# Mutating a nanobody against a SnoaL-like protein

The starting design was a nanobody (VHH) modelled against the helices and a neighbouring strand of a SnoaL-like protein from Actinomycetes. All structures were computed, as was each verdict on whether a mutation strengthened, weakened or maintained binding; nothing was measured.

Target sequence: MNQPTHSVTDRALGAEIAYAIAAQDAEALRRVLSTPVTFRAVTPRRFWDAETAVGAVDIILGTWFGPDKQVTEMTSLATDSVGDVKKVSYRLSVELESGPSVIEQVIYYAETDGQITDLRLVCSGFRPS

Starting design: QVQLQESGGGSVQAGGSLRLSCVASGSISNIYWMDWYRQAPGKQRELVAGIFRNGIPTYGDFVKGRFTISRDNAKNTVYLQMDSLKPEDTAVYYCAAYLRQSGGLTAPYWGHGTQVTVSS

Co-folded model of the target and the binder:
Amino acid sequence: MNQPTHSVTDRALGAEIAYAIAAQDAEALRRVLSTPVTFRAVTPRRFWDAETAVGAVDIILGTWFGPDKQVTEMTSLATDSVGDVKKVSYRLSVELESGPSVIEQVIYYAETDGQITDLRLVCSGFRPS
Amino acid sequence: QVQLQESGGGSVQAGGSLRLSCVASGSISNIYWMDWYRQAPGKQRELVAGIFRNGIPTYGDFVKGRFTISRDNAKNTVYLQMDSLKPEDTAVYYCAAYLRQSGGLTAPYWGHGTQVTVSS
């Protein structure tokens, strides 16, 4: 009896999006997001919105984790649920032009048929490490 | 369709090291990521480390730089190097593999586990 519990499987989509972001993998990220999707995010000085997987990926990998930034490691990954709302949080080590940084993001999400349909994200911003 | 076999567990004194291996076989071309989990008696299973298809690693909060995950694609093997072991690391360590097919992410495939015992 070494099969995992339902809770690991139920939160696997949160782990998947965290990995896709950490890997800066646009194809993987598009696969986890539905179209339409409600994408809402808060970074320290800005709100971000998108209604499609392509739009959300453009924000995440085109702006936040663009080609001028290199994610080197995900130093923390945790999944949880609050009632029927799922949660994933992760911390990334990122090489910026200005030096090594850490960034933490927390996502609350809903899913249907193996894709995220509603995604609300809060971001710490890049912090020197 | 995917079989996972852990090895490398055993008994070690606190401060010691172990290297766990997880060999994957079967229909392995679609593996998106692989994780190590651990479970001590009376506790919930917890993430130790993971490695995504591009090689990016992740670690559970308690690891704090003591463990390193790596992959040898030629051998279809994922390794967990565990250094500075503590008695609280005593657990059964399980390998898990996650595949995505056209309909979404599948339930993970699990290995049988390997026992790690750290004595003070």

Numbering is sequential along each chain, not by an antibody scheme, and residues belong to the nanobody unless marked as the target's.

In CDR1, Trp33 and Asp35 met target Tyr19. CDR2 laid Phe52 on the same helix, paired Arg53 with target Asp25 and Glu27, and followed the strand around target Met74. Arg100 of CDR3 formed a salt bridge with target Glu16. This design was the initial reference. Each mutant was made from the current reference and replaced it only if predicted to bind better.

## The CDR2 strand contact and CDR3

The mutant p.Thr58Val/p.Tyr98Val/p.Thr106Ser was predicted to bind far worse than the reference. Thr58 had rested against target Tyr19 and Met74, hydrogen bonding to the latter's backbone. In CDR3, Tyr98 had grazed target Val8 and Ala12, while Thr106 had no lasting contact. The mutant could not be placed reliably, leaving the cause unresolved.

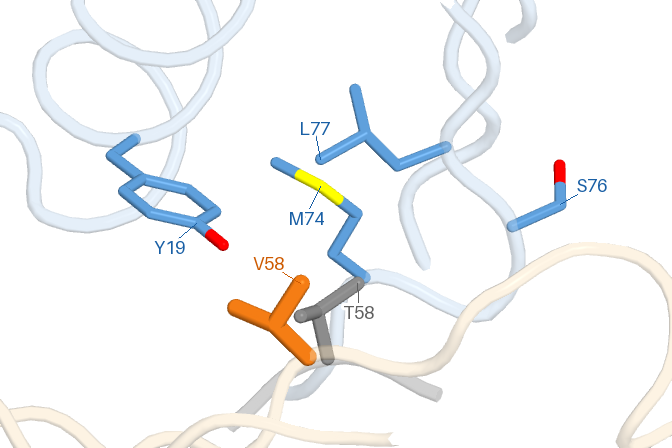
The p.Thr58Val site, with the old side chain gray, the new one orange, and target Tyr19, Met74, Ser76 and Leu77 blue. These views use one predicted model apiece and draw its polar contacts as dashes; the description keeps to bonds found in a majority of the models.

## The loops facing the target's helices

With p.Trp33Phe/p.Asp35Leu/p.Tyr98Phe, the modelled interaction became much weaker. Trp33 had covered target Ala15, Glu16 and Tyr19, and Asp35 had hydrogen bonded to that tyrosine. No dependable pose emerged, but phenylalanine offers less surface than tryptophan and leucine's side chain cannot accept a hydrogen bond, so either may have contributed.

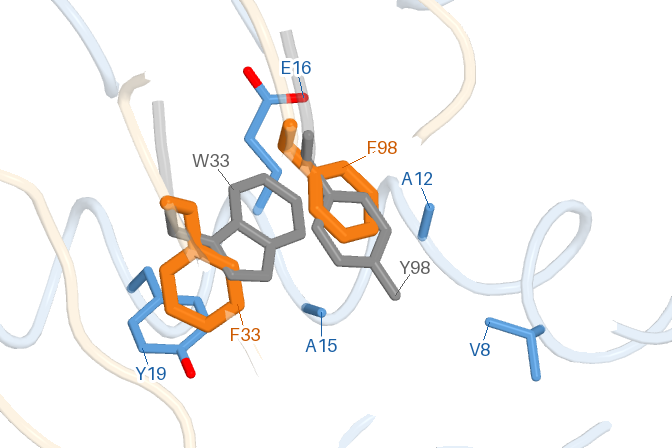
The p.Trp33Phe/p.Tyr98Phe mutations overlaid on the reference pose, near target Val8, Ala12, Glu16 and Tyr19.

The CDR3 mutant p.Tyr98Val/p.Ser102Pro was far inferior by the score, and its placement was uncertain. The old contacts did not explain this, since Tyr98 had only brushed the target and Ser102 had no regular partner there.

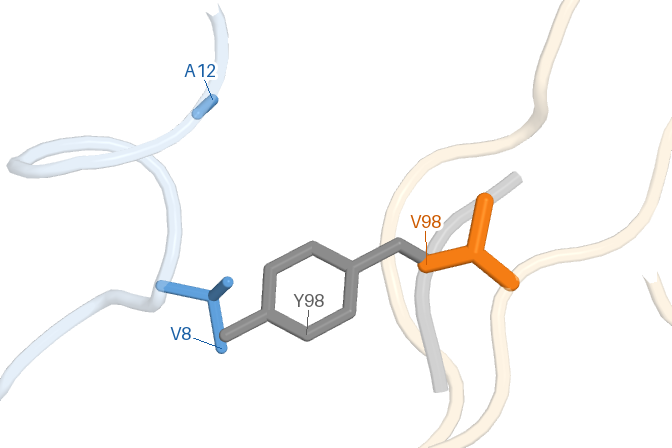
The p.Tyr98Val site beside target Val8 and Ala12.

Combining p.Tyr32Ala/p.Gly50Arg/p.Arg53Pro was expected to give a much weaker binder. Tyr32 in CDR1 had leaned on target Ala28, and Gly50 in CDR2 had just reached target Tyr19. Proline could not preserve the salt bridges of Arg53, and arginine may have crowded position 50, although no reliable pose was available to confirm it.

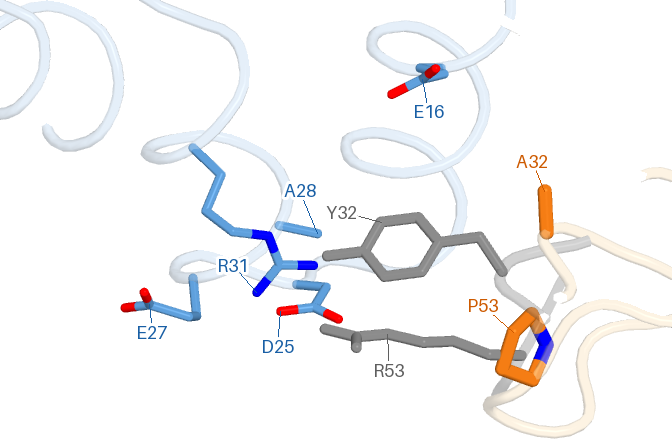
The p.Tyr32Ala/p.Arg53Pro sites with target Asp25, Glu27, Ala28 and Arg31.

Alone, p.Ser102Pro left predicted binding essentially unchanged and was not adopted. Neither serine nor proline engaged the target consistently. This pointed to p.Tyr98Val as the harmful part of the earlier pair, perhaps because the aromatic ring supported the shape of CDR3.

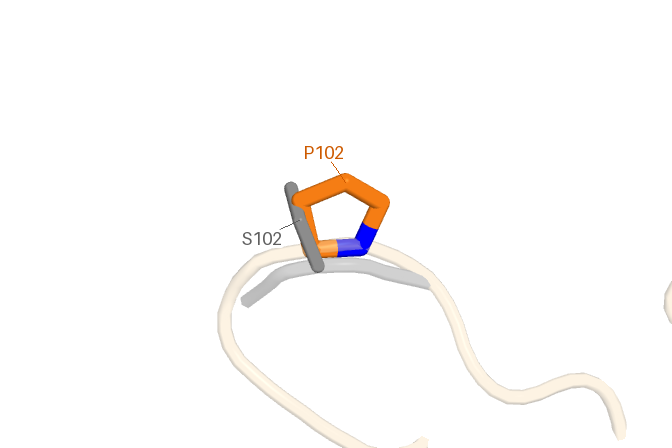
The p.Ser102Pro site, with no target residue near enough to draw.

The mutant p.Tyr32Arg/p.Arg53Ser/p.Thr58Met was predicted to bind far more weakly and had no well-defined pose. It removed both the ring beside target Ala28 and the Arg53 charge facing target Asp25 and Glu27, while lengthening the side chain beside target Met74. Losing the salt bridges was again a plausible cause, though not an isolated one.

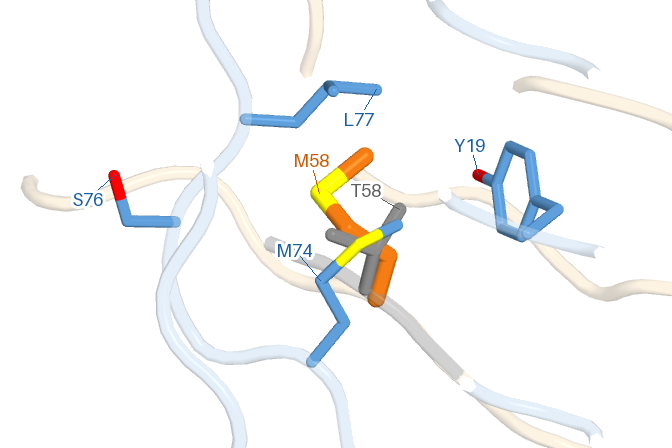
The p.Thr58Met site with target Tyr19, Met74, Ser76 and Leu77.

## Around target Glu16 and Asp25

In CDR3, p.Leu99Val/p.Leu105Gly/p.Ala107Ile made the modelled interaction stronger. Leu105 had sat against target Ala12, whereas Gly105 lightly touched target Asp113 and Gly114. Positions 99 and 107 had no persistent contact before or after. Thr106 gained a hydrogen bond to target Glu16, although Arg100 lost its packing with target Arg31, as did Trp110 with target Gln3. Glycine's flexibility may have let the loop resettle, but its effect was not tested separately. All three mutations entered the reference.

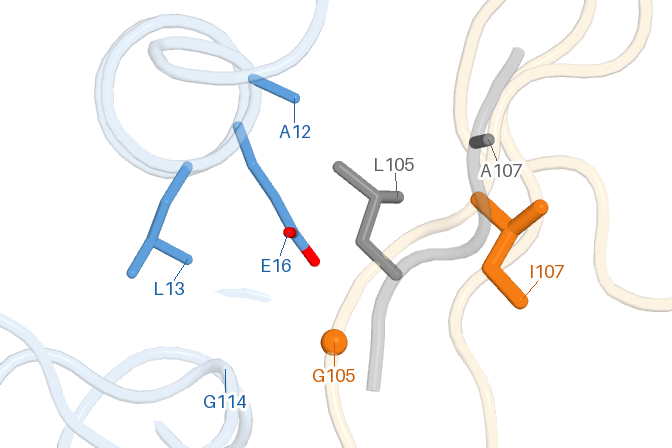
The p.Leu105Gly/p.Ala107Ile sites with target Ala12, Leu13, Glu16 and Gly114.

The pair p.Phe52Trp/p.Thr106Ser was predicted to bind more tightly and was carried forward. Trp52 kept the phenylalanine's contacts with target Tyr19, Ala20, Ala23 and Asp25, extended to target Ala28, and hydrogen bonded to target Asp25. An indole, with its broad face and NH donor, seemed well suited to an alanine-rich patch bordered by an acid. Ser106 kept the hydrogen bond to target Glu16 and added one through its backbone, so either mutation could have helped.

Elsewhere, a backbone hydrogen bond from Tyr59 to target Met74 replaced the bond from Thr58, and framework Asp61 bonded to target Ser76. Arg100 returned to target Arg31 but lost its salt bridge, and Trp33 lost contact with target Ala15.

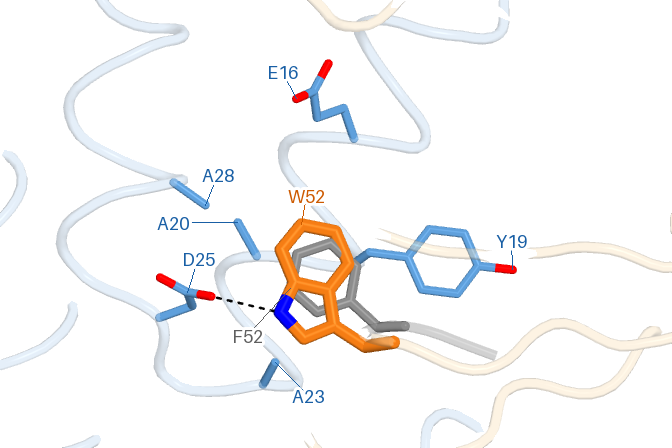
The p.Phe52Trp site among target Tyr19, Ala20, Ala23, Asp25 and Ala28.

Against this reference, p.Ser106Tyr was far inferior by the score. Serine had held target Glu16 through both backbone and side chain. Tyrosine's hydroxyl lies much farther out on a bulky ring, which probably did not fit that close arrangement, though the new contacts could not be established.

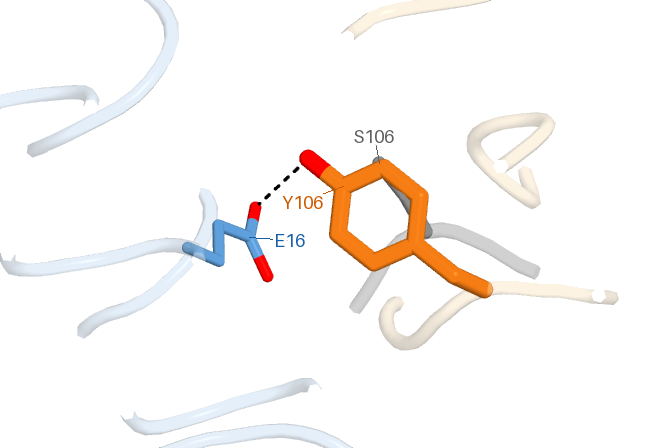
The p.Ser106Tyr site beside target Glu16.

The modelled interaction weakened sharply with p.Tyr32Arg/p.Tyr98Gly, and no trustworthy pose remained. In the reference, Tyr32 touched target Ala28 and hydrogen bonded to target Glu27 and Arg31. An arginine there might have been repelled by target Arg31, while glycine removed the Tyr98 ring already suspected of supporting CDR3.

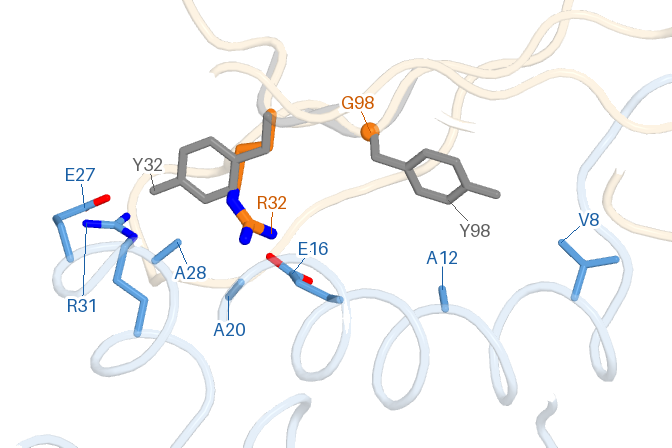
The p.Tyr32Arg/p.Tyr98Gly mutations overlaid on the reference pose, near target Val8, Ala12, Glu27, Ala28 and Arg31.

The mutant p.Arg53Phe/p.Gln101Glu was expected to be a far weaker binder. Gln101 in CDR3 had bonded to target Arg31 through its backbone, which glutamate could in principle also do. Phenylalanine, however, could not form salt bridges with target Asp25 and Glu27. That made position 53 the likelier cause, though the mutant's pose was unresolved.

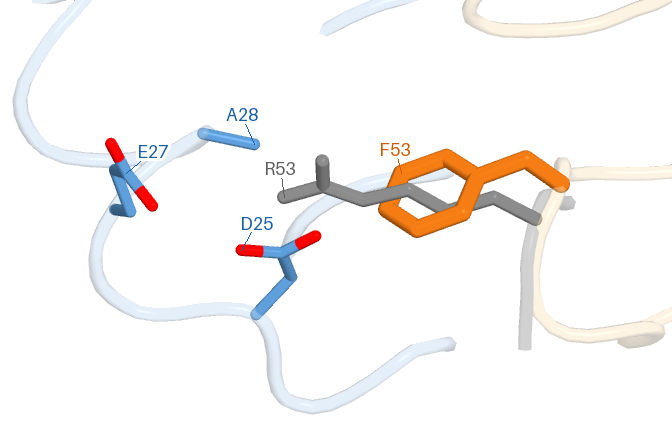
The p.Arg53Phe site with target Asp25, Glu27 and Ala28.

For p.Trp33His/p.Gly50Phe/p.Ser106Thr, predicted binding was much worse, with no clear placement. Histidine shrank the ring lying on target Glu16 and Tyr19, and phenylalanine added bulk close to that tyrosine. Thr106 had bonded to target Glu16 in an earlier reference, so the other two mutations seemed more suspect.

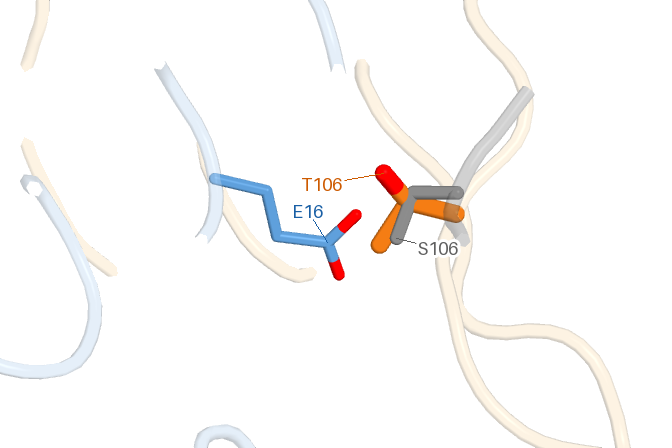
The p.Ser106Thr mutation overlaid on the reference pose, beside target Glu16.

## CDR2 along the target's strand

By itself, p.Thr58Val was predicted to bind about as well as the reference, which kept threonine. The similarly sized valine still met target Tyr19 and Met74 but no longer reached target Leu77. The hydrogen bonds from Tyr59 and Asp61 to the strand disappeared, while Trp52 gained contact with target Glu16. The threonine hydroxyl therefore appeared dispensable in this background.

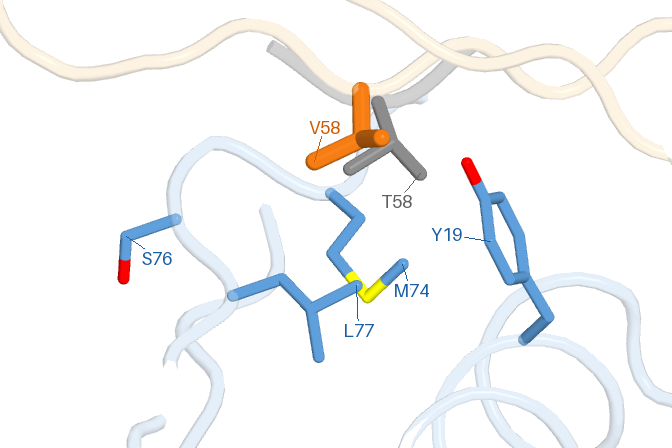
The p.Thr58Val site with target Tyr19, Met74, Ser76 and Leu77.

Introducing p.Asn54Tyr/p.Thr58Tyr made the modelled interaction far weaker. Asn54 had touched target Ala23 and hydrogen bonded to its backbone, and Thr58 had nestled among target Tyr19, Met74 and Leu77. Large rings may have overfilled either site, but the complex was too uncertain to show which.

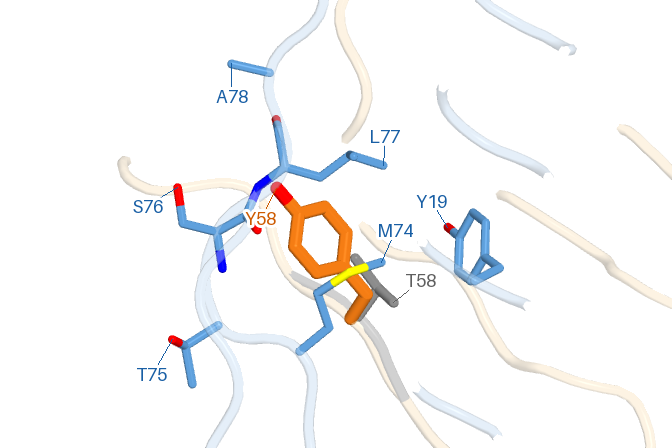
The p.Thr58Tyr mutation overlaid on the reference pose, near target Tyr19 and Met74 through Ala78.

## CDR1 and CDR2 around target Ala23 to Arg31

The mutant p.Tyr32Trp was superior by the score and became the reference. Tryptophan gave up the tyrosine's hydrogen bonds to target Glu27 and Arg31 and lay against target Ala28 and Arg31. Arg100 left its packing on target Arg31 for target Glu16, restoring that salt bridge, and Trp52 also reached this glutamate. Backbone hydrogen bonds from Gly105 to target Gly114 and from Ser106 to target Glu16 were lost. Broader aromatic packing and the recovered charge pair may have outweighed these losses.

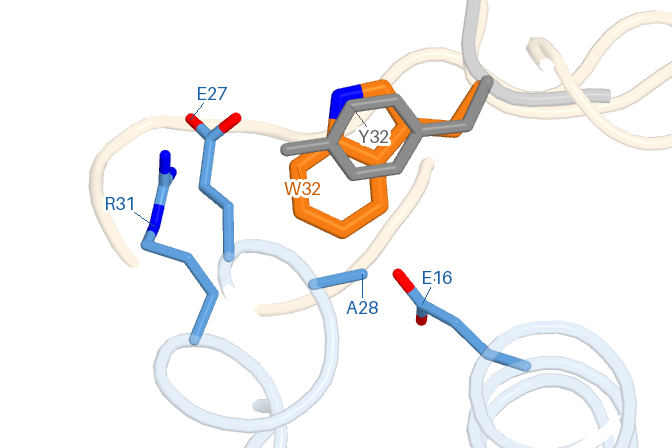
The p.Tyr32Trp site with target Glu16, Glu27, Ala28 and Arg31.

The combination p.Trp52Leu/p.Ile56Val/p.Ser102Pro was predicted to bind much more weakly and could not be positioned with confidence. Leucine lacked both the breadth of Trp52 and its donor for target Asp25, while valine shortened a side chain touching target Ala22, Ala23 and Thr72. Ser102 had only skimmed target Arg31 and had earlier tolerated proline, which suggested that the fault lay in CDR2.

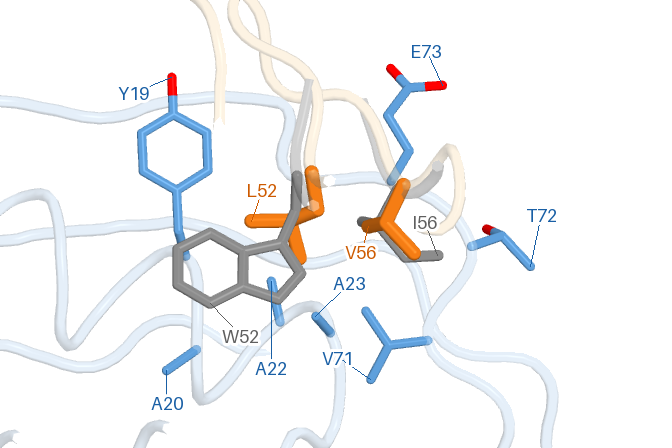
The p.Trp52Leu/p.Ile56Val mutations overlaid on the reference pose, near target Tyr19, Ala20, Ala22, Ala23 and Thr72.

With p.Trp33Ser/p.Arg53Lys, the nanobody was expected to be a much weaker binder. Serine removed the aromatic cover over target Glu16 and Tyr19. Lysine kept the charge facing target Asp25 and Glu27 but lacked arginine's forked, planar end. No firm pose was obtained, and the two effects could not be separated.

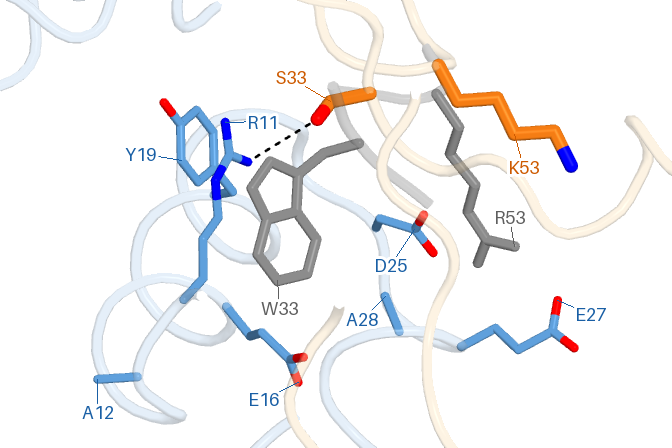
The p.Trp33Ser/p.Arg53Lys sites with target Glu16, Tyr19, Asp25 and Glu27.

The single mutant p.Asn54Phe was predicted to bind far worse, with its contacts left undetermined. Phenylalanine's side chain could not donate a hydrogen bond to the backbone of target Ala23 and may also have been too large. The earlier mutant carrying tyrosine here fitted the same reading.

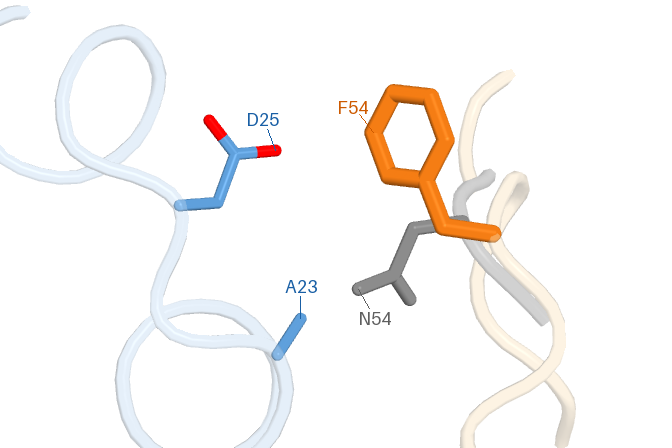
The p.Asn54Phe mutation overlaid on the reference pose, beside target Ala23 and Asp25.

## The whole interface

The best design carried p.Tyr32Trp/p.Phe52Trp/p.Leu99Val/p.Leu105Gly/p.Thr106Ser/p.Ala107Ile. It was predicted to bind far better than the starting design, through a confidently modelled interface.

Final design: QVQLQESGGGSVQAGGSLRLSCVASGSISNIWWMDWYRQAPGKQRELVAGIWRNGIPTYGDFVKGRFTISRDNAKNTVYLQMDSLKPEDTAVYYCAAYVRQSGGGSIPYWGHGTQVTVSS

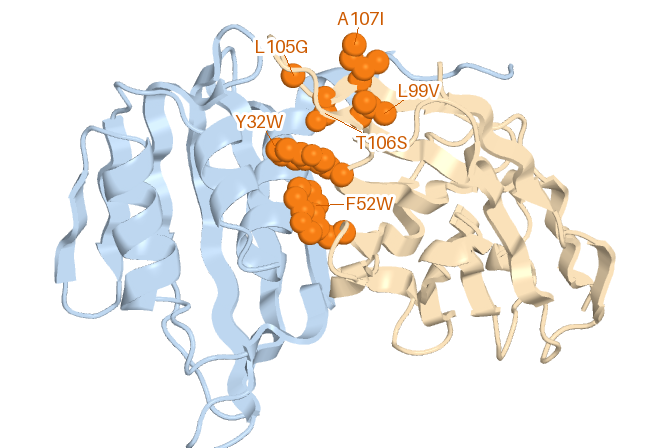
The final complex, with the target pale blue, the nanobody pale orange, and side chains differing from the start as orange spheres.

The predictions favored broad aromatic side chains on the target's helices: Trp32 against target Ala28 and Arg31, Trp33 over target Glu16 and Tyr19, and Trp52 across the alanine-rich patch. They also favored matched polar partners, namely Arg53 for target Asp25 and Glu27, Asn54 for the backbone of target Ala23, Asp35 for target Tyr19, and Arg100 with a small hydroxyl residue at 106 for target Glu16. Along the target's strand, CDR2 backbone bonding and a compact threonine or valine at 58 sufficed.

The clearest things to avoid were phenylalanine at 54 and tyrosine at 106, each of which greatly weakened predicted binding alone. Mutants that enlarged Gly50 or replaced Trp33, Asp35, Arg53 or Tyr98 were also strongly disfavored, although those mutations were only examined in combinations.